Antibody Fv variants against a Corynebacterium DUF3806 domain-containing protein

The target was a DUF3806 domain-containing protein from Corynebacterium: MFTDIDDATRAHIDRDLAEAAVAGINGSISDIVASFEETLGEYLALDPDLQRAYPRGDTARIFGTALGDAFIREHGFQWQMLNDDYGTDLVVASPSRDMYTAPLVVVDTRFEDDETGKLTAFIAQFLGE

The starting Fv, with its heavy (HC) and light (LC) chains each numbered sequentially, was: VH: QVQLQESGPGLVKPSETLSLTCTVSGFYSSLLNWHWVRQAPGKGLEWLGVIVGKGFAVYNTPFTSRLTISVDTSKNQFSLKLSSVTAADTAVYYCARNGNHYLLHWGQGTLVTVSS VL: EIVLTQSPDFQSVTPKEKVTITCRASQSSDSSPHWYQQKPDQSPKLLIKHTSTLMSGIPSRFSGSGSGTDFTLTINSLEAEDAATYYCQQKPGLTNTFGQGTKLEIK

Predicted starting complex, target first:
Amino acid sequence: MFTDIDDATRAHIDRDLAEAAVAGINGSISDIVASFEETLGEYLALDPDLQRAYPRGDTARIFGTALGDAFIREHGFQWQMLNDDYGTDLVVASPSRDMYTAPLVVVDTRFEDDETGKLTAFIAQFLGE
Amino acid sequence: QVQLQESGPGLVKPSETLSLTCTVSGFYSSLLNWHWVRQAPGKGLEWLGVIVGKGFAVYNTPFTSRLTISVDTSKNQFSLKLSSVTAADTAVYYCARNGNHYLLHWGQGTLVTVSS
Amino acid sequence: EIVLTQSPDFQSVTPKEKVTITCRASQSSDSSPHWYQQKPDQSPKLLIKHTSTLMSGIPSRFSGSGSGTDFTLTINSLEAEDAATYYCQQKPGLTNTFGQGTKLEIK
């Protein structure tokens, strides 16, 4: 079930997009994904102690929010809350709601990978490219 | 809109610790990494190290035993301490901040002279 | 550890000439180099990011190219204000390295 985001969620998104703009990750979907893959490669090259200290949560939040905004700009998606049997997720969804993704979760999950490139592959599959 | 300003003593005695602070104004982003770069008079740029996020540092290999970089996010400041200095450490010291993997924002630099 | 070697170290140039500065990496890396200009008594300024992407406000006479271990900064039709020292920089992982610099002076 999709519901509109509330004012507090909008405010968090706007703050995260301001952070993304300062960091220079506010371009196209392709630009944001490429920048993330480079960032993930840096993370994966760290030894385990440094990986544990890495600001994964902030990184995933800012990149995920920037990616979601790029879906809005390039494909007319909208921010929505998706409520299902597994809980509530912040998603971007197409106008018909037949396409949607949780960009913060998709990005955060990449930090569990053992190699780069899986976000790039996900986006290609998601957009039918 | 982002501005960086180095501050600290301009003169440090040999064998003592050089200590500098960089104060940042403007918008903060948790994705930015904080760098120190120096330039000896008439020489090229030498990268010293970076602090990532709120607390872990990576140093250029020659400096790993003498250099500490730290951050105080409550004050929007980050700091450099270089111990056991010699005349070879005389340089202009820059703080810099990267976004998207290049050094975009640079401070104006501060000269530190190591002399008796 | 990547070492960046620039060539030439120094060049005296005439206005309106084409100037080419090279940067060679000691080994290949996935990291794209960036180019900085530094005028006397000023902080470095980013000219070109990711090998060839010109920063906003940088004149179109500047361009960058290259791949692998060999990269080039080109100034087509040098202007007097281009007298400066130029640095290439690469960021393999979290570490950074600069080339030794190339100083351009006007004849």
């Amino acid at each position: 079930m999709f519901t509109d985001i509330d004012d507090a969620t909008r405010a968090h998104i706007d703050r995260d997009l301001a952070e993304a703009a300062v960091a220079g990750i506010n371009g196209s979907i392709s630009d944001i994904v490429a920048s993330f893959e480079e960032t993930l490669g840096e993370y994966l090259a760290l030894d385990p102690d440094l990986q544990r200290a890495y600001p994964r949560g902030d990184t995933a939040r800012i990149f995920g929010t920037a990616l979601g905004d790029a879906f809005i700009r390039e494909h007319g998606f909208q921010w929505q809350m998706l409520n299902d049997d597994y809980g509530t997720d912040l998603v971007v969804a197409s106008p018909s709601r037949d396409m949607y993704t949780a960009p913060l979760v998709v990005v955060d999950t990449r930090f569990e990978d053992d190699e780069t490139g899986k976000l790039t592959a996900f986006i290609a599959q998601f957009l039918g490219e | 809109q982002v501005q960086l300003q180095e501050s600290g003593p301009g003169l440090v005695k040999p064998s003592e610790t050089l200590s500098l602070t960089c104060t940042v104004s403007g918008f903060y982003s948790s994705l930015l990494n904080w760098h120190w770069v120096r330039q000896a008079p008439g020489k090229g740029l030498e990268w010293l190290g970076v602090i990532v996020g709120k607390g872990f540092a990576v140093y250029n290999t020659p400096f790993t035993s003498r250099l500490t970089i730290s951050v105080d996010t409550s004050k929007n400041q980050f700091s450099l301490k270089l111990s056991s200095v010699t005349a070879a450490d005389t340089a202009v010291y820059y703080c810099a901040r990267n976004g998207n993997h290049y050094l975009l924002h640079w401070g104006q630099g501060t000269l530190v002279t190591v002399s008796s | 550890e990547i070492v960046l070697t620039q060539s030439p170290d120094f060049q005296s140039v005439t206005p309106k000439e084409k100037v080419t500065i090279t940067c060679r990496a000691s080994q290949s890396s996935d990291s794209s180099p960036h180019w900085y200009q530094q005028k006397p008594d000023q902080s470095p300024k980013l000219l070109i990011k990711h090998t060839s992407t010109l920063m906003s406000g940088i004149p179109s006479r500047f361009s960058g190219s290259g791949s692998g271990t060999d990269f080039t900064l080109t100034i087509n039709s040098l202007e007097a204000e281009d007298a400066a020292t130029y640095y290439c920089q690469q960021k393999p992982g979290l570490t950074n390295t600069f080339g030794q610099g190339t100083k351009l002076e006007i004849k």

All structures and effects on binding were computed from models of the complex, and none was measured.

1. The first design carried HC Gly99Glu, in CDR-H3, where the glycine had only grazed target Ala23. The replacement was predicted to diminish binding, and the starting design remained the running best. The variant could not be placed reliably on the target, so its contacts were unknown. In this setting, the loop may have adapted poorly to a larger, charged residue.

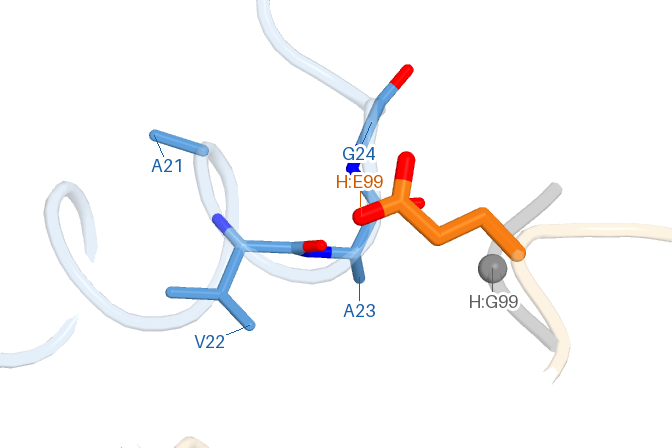
HC Gly99Glu overlaid on the starting design's pose, with the old residue in gray, the new one in orange and target Ala21, Val22, Ala23 and Gly24 in blue. The close-ups each come from a single predicted structure, whose polar contacts are dashed; some don't hold up in repeat predictions, and the text doesn't count them.

2. HC Phe56Val shortened a CDR-H2 side chain that lay against target Leu46, Leu50, Ala53 and Tyr54. Predicted binding was diminished, and the replacement was set aside. No dependable model of the complex emerged. The starting design may have relied on the reach of the aromatic ring to cover this hydrophobic patch.

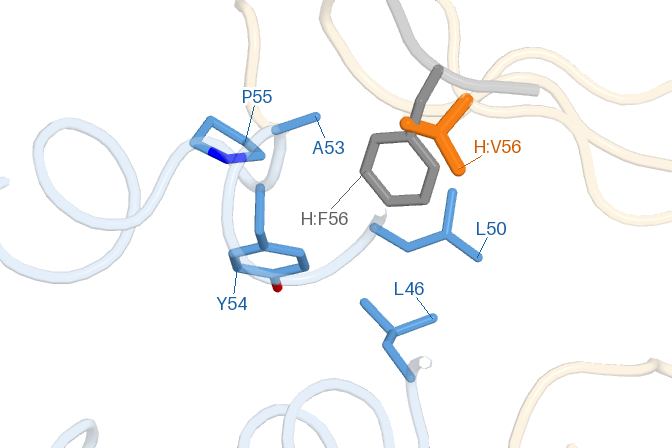
HC Phe56Val with target Leu46, Leu50, Ala53, Tyr54 and Pro55.

3. HC Asn33His altered a CDR-H1 residue that had no consistent contact with the target. This design was predicted to boost binding and became the running best. The histidine just reached target Glu42, while HC Phe56 gained contact with target Pro55 and HC Val52 lost contact with target Tyr54. So light a touch hardly explained the gain, which may have come from an adjustment of the neighboring loops.

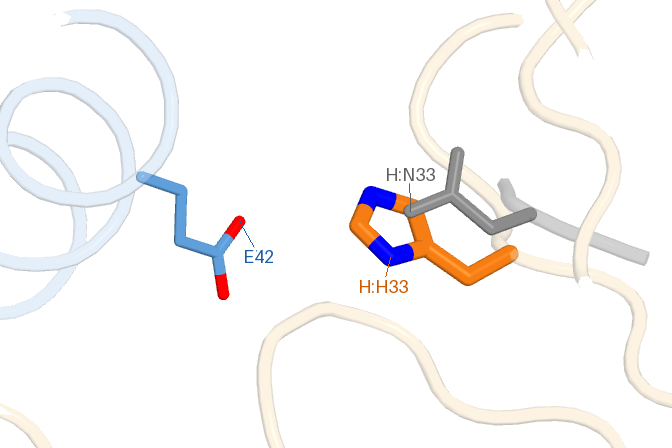
HC Asn33His with target Glu42.

4. In CDR-L3, LC Leu94Phe enlarged a side chain that rested on target Glu42, Leu46 and Tyr54. Predicted binding was essentially unchanged, and the running best kept its leucine. Phenylalanine met the same target residues, suggesting that leucine already supplied the nonpolar surface this site could use.

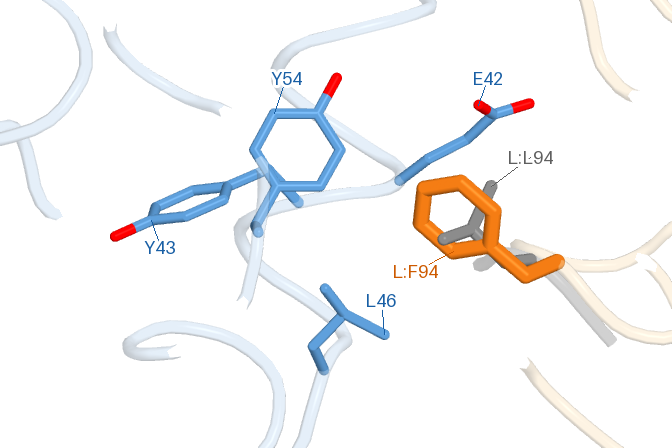
LC Leu94Phe with target Glu42, Tyr43, Leu46 and Tyr54.

5. HC His101Phe changed a CDR-H3 residue facing a target helix. The histidine packed against target Glu38 and Thr39 and formed hydrogen bonds to Thr39, Glu42 and the backbone of Ser35. The replacement was predicted to diminish binding sharply and was not kept. The variant's position on the target was uncertain. A phenyl ring lacks the nitrogens through which histidine forms hydrogen bonds, which probably made it a poor match for this polar, acidic surface.

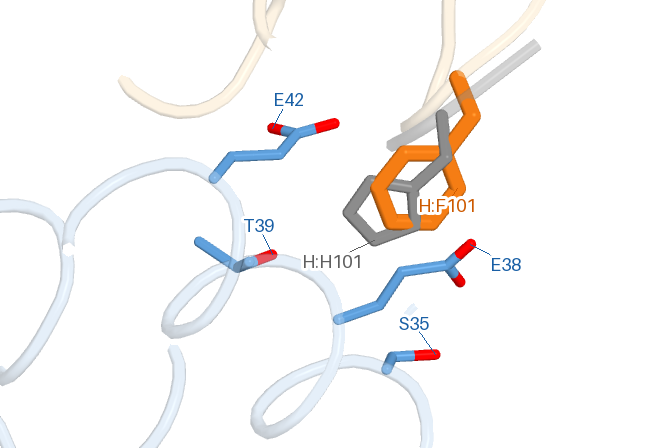
HC His101Phe with target Ser35, Glu38, Thr39 and Glu42.

6. LC Gly93Pro replaced a CDR-L3 glycine in marginal contact with target Glu42 and Ala45. Modelled binding was greatly diminished, and the running best stood. No reliable arrangement of the complex was obtained. Proline restricts the backbone and removes its amide hydrogen, so it may have distorted the loop that presented LC Lys91 and Leu94 to target Glu42.

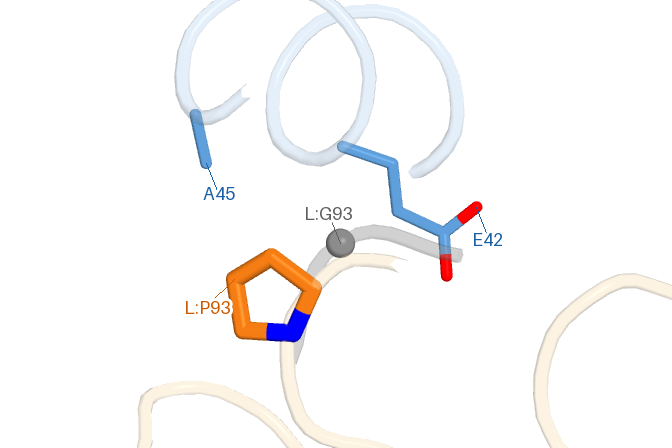
LC Gly93Pro with target Glu42 and Ala45.

7. HC Ser29Tyr lay in CDR-H1, where the serine sat against target Glu19 and Val22 and formed a hydrogen bond to the Glu19 backbone. The design was predicted to diminish binding severely and was dropped. Its contacts could not be assigned with confidence. Tyrosine carries its hydroxyl much farther from the main chain, so it probably could neither keep that bond nor fit so close to the target helix.

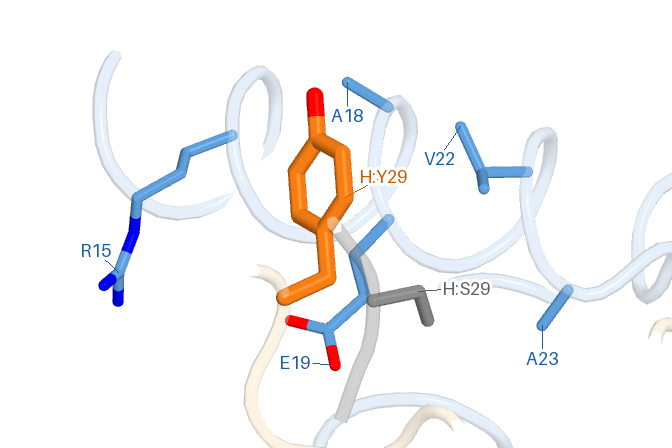
HC Ser29Tyr with target Arg15, Ala18, Glu19, Val22 and Ala23.

8. HC Phe56Val was next made in the running best containing HC His33, where the phenylalanine covered target Leu46, Leu50, Ala53, Tyr54 and Pro55. Here it was predicted to boost binding and was carried forward. Valine retained contact with Leu46, Leu50 and Ala53, and HC Val52 picked up target Pro55. HC Asn100 gained hydrogen bonds to the target backbone at Ala23 and Gly24, while HC Ser30 lost its bonds to target Glu19. The smaller side chain may have let the Fv settle differently, apparently with help from HC His33, the only difference from design 2.

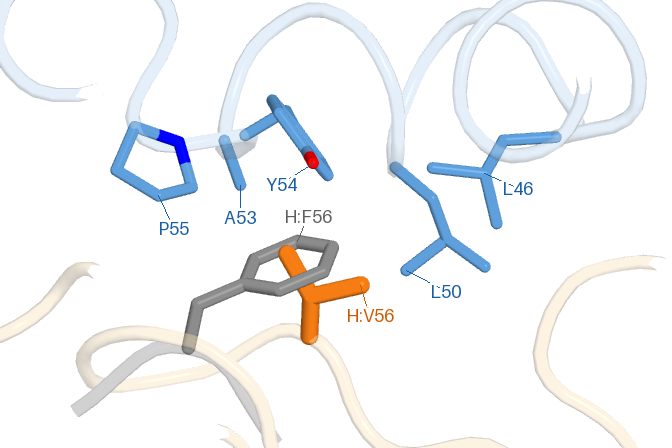
HC Phe56Val beside target Leu46, Leu50, Ala53, Tyr54 and Pro55.

9. HC His101Phe was then applied to the new running best. In that design, the histidine lay against target Ser35, Glu38 and Thr39 and formed hydrogen bonds to Ser35, Thr39 and Glu42. Predicted binding was again greatly diminished, so histidine was retained. Phenylalanine still touched Ser35 and Glu38 but made none of those bonds, and HC Asn100 lost its bond to the target Gly24 backbone. This supported the inference that the position needed polar interactions as well as a ring.

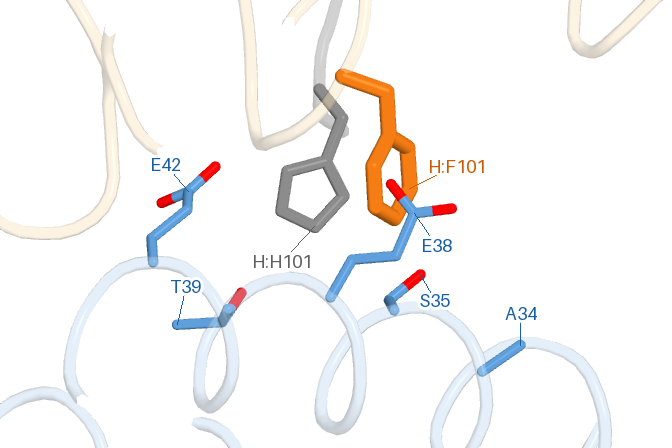
HC His101Phe with target Ala34, Ser35, Glu38, Thr39 and Glu42.

10. HC Gly55Asp added an acidic side chain to CDR-H2, where the glycine had brushed target Leu50. The replacement boosted predicted binding and entered the running best. Aspartate made only glancing contact with target Leu50 and Ala53. The adjacent HC Val56 gained contact with target Tyr54, and HC Leu32 lost contact with target Val22. No salt bridge appeared, so any benefit may have come through the shape of the loop.

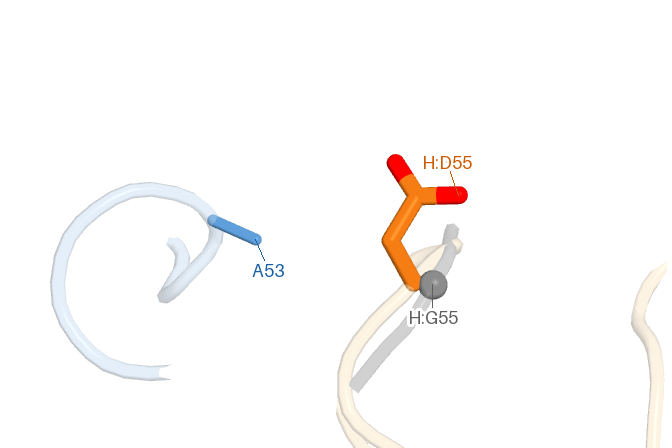
HC Gly55Asp with target Ala53.

11. HC Gly99Glu was made in a running best that now held HC His33, Asp55 and Val56. The glycine still only skimmed target Ala23. This design was predicted to boost binding and became the running best. Glutamate packed against Ala23, and HC Val56 made firmer contact with target Leu50. With no charged partner evident, added packing was the likelier reason. The contrast with design 1 suggested that the intervening replacements had helped accommodate the side chain.

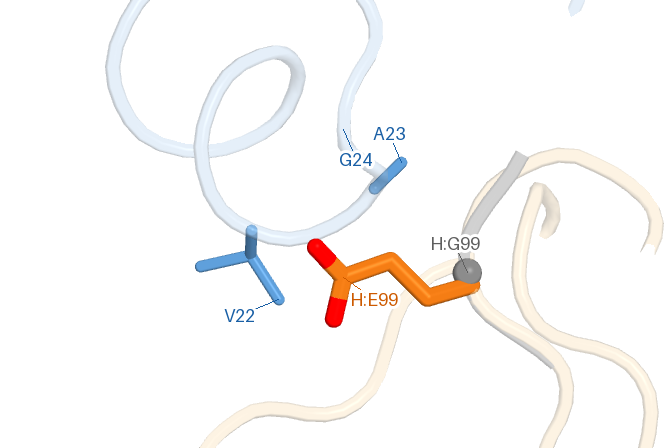
HC Gly99Glu with target Val22, Ala23 and Gly24.

12. HC Tyr102Leu exchanged a CDR-H3 residue that made no lasting contact with the target. A boost in binding was predicted, and the replacement was kept. Leucine also stayed clear of the target. However, HC Leu32 regained contact with target Val22 and HC Arg97 formed a hydrogen bond to the Val22 backbone, while HC Asn100 lost its bond to target Gly24. The effect was presumably indirect, perhaps through the way CDR-H3 sat against the rest of the Fv.

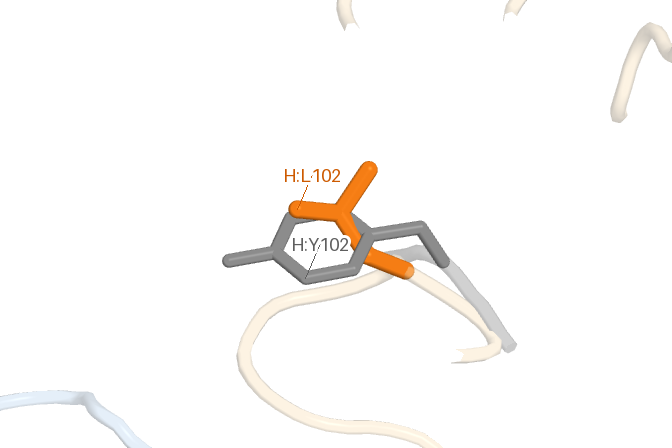
HC Tyr102Leu, with no target residue near enough to be drawn.

13. LC Gly93Arg placed a long, basic side chain where the glycine lightly touched target Glu42. Binding was predicted to stay about the same, and the running best was unchanged. Arginine lay against target Gly41, Glu42 and Ala45 without forming a salt bridge. HC Asn100 recovered its bond to the target Gly24 backbone, but HC Leu32 lost contact with target Val22, so gains and losses may have cancelled.

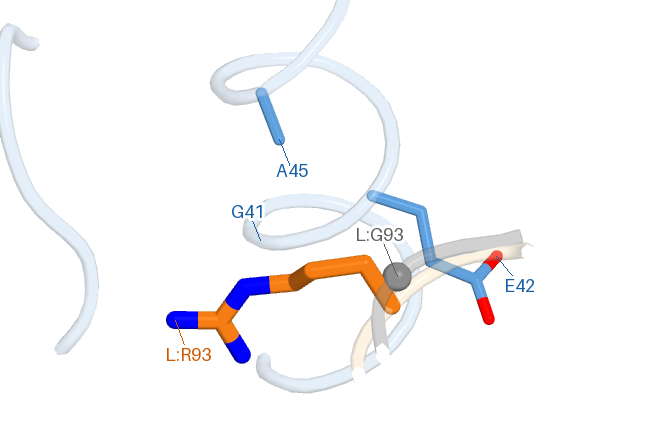
LC Gly93Arg with target Gly41, Glu42 and Ala45.

14. LC Gly93Asp put an acidic residue in place of the same glycine, at the fringe of target Glu42. It made little difference to predicted binding and was not adopted. Aspartate only grazed target Glu42 and Ala45, and HC Asn100 again recovered its bond to target Gly24. Tolerance of either charge suggested that the penalty for proline had arisen from backbone geometry.

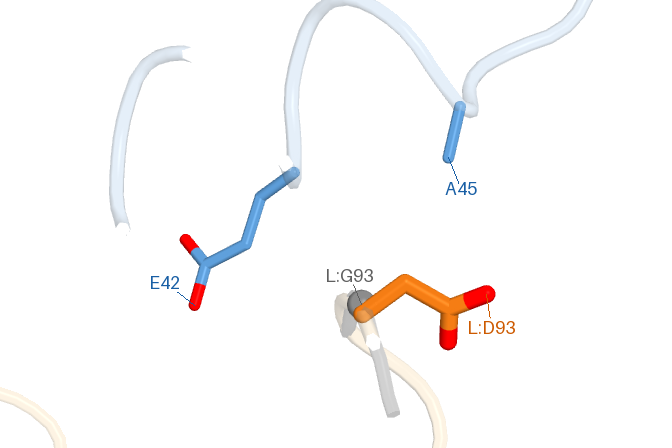
LC Gly93Asp with target Glu42 and Ala45.

Design 12 was the best overall. It combined HC Asn33His, Gly55Asp, Phe56Val, Gly99Glu and Tyr102Leu, gave a confidently modelled interface, and was predicted to boost binding greatly over the start. Its sequence was: VH: QVQLQESGPGLVKPSETLSLTCTVSGFYSSLLHWHWVRQAPGKGLEWLGVIVGKDVAVYNTPFTSRLTISVDTSKNQFSLKLSSVTAADTAVYYCARNENHLLLHWGQGTLVTVSS VL: EIVLTQSPDFQSVTPKEKVTITCRASQSSDSSPHWYQQKPDQSPKLLIKHTSTLMSGIPSRFSGSGSGTDFTLTINSLEAEDAATYYCQQKPGLTNTFGQGTKLEIK

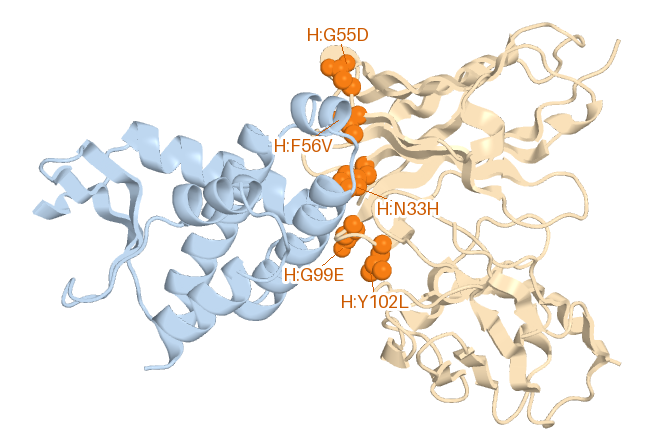
The whole final complex, with the target in pale blue, the Fv in pale orange and the side chains that differ from the start as orange spheres.

Overall, the predictions favored nonpolar side chains on the target's hydrophobic patches. HC Leu31 lay against target Ala23, Ile25, Thr59, Ile62 and Phe63, with HC Leu32 on Val22 and Ala23. HC Val52, HC Val56 and LC Leu94 together covered target Leu46, Leu50, Ala53, Tyr54 and Pro55. Polar partners were favored along the target helix from Ser35 to Glu42, where HC Asn100 and His101 supplied hydrogen bonds and LC Lys91 formed salt bridges to Glu38 and Glu42. HC Ser29, Arg97 and Asn100 bonded to the target backbone at Glu19, Val22 and Ala23, respectively.

At the margins, the predictions favored HC His33, Asp55 and Leu102 despite little or no direct contact. HC Val56 and Glu99 were favored only once other replacements were present, and neither extra bulk at LC 94 nor a charge at LC 93 brought a predicted gain. The predictions weighed most heavily against a bulky ring at HC 29, loss of hydrogen bonding at HC 101 and proline at LC 93.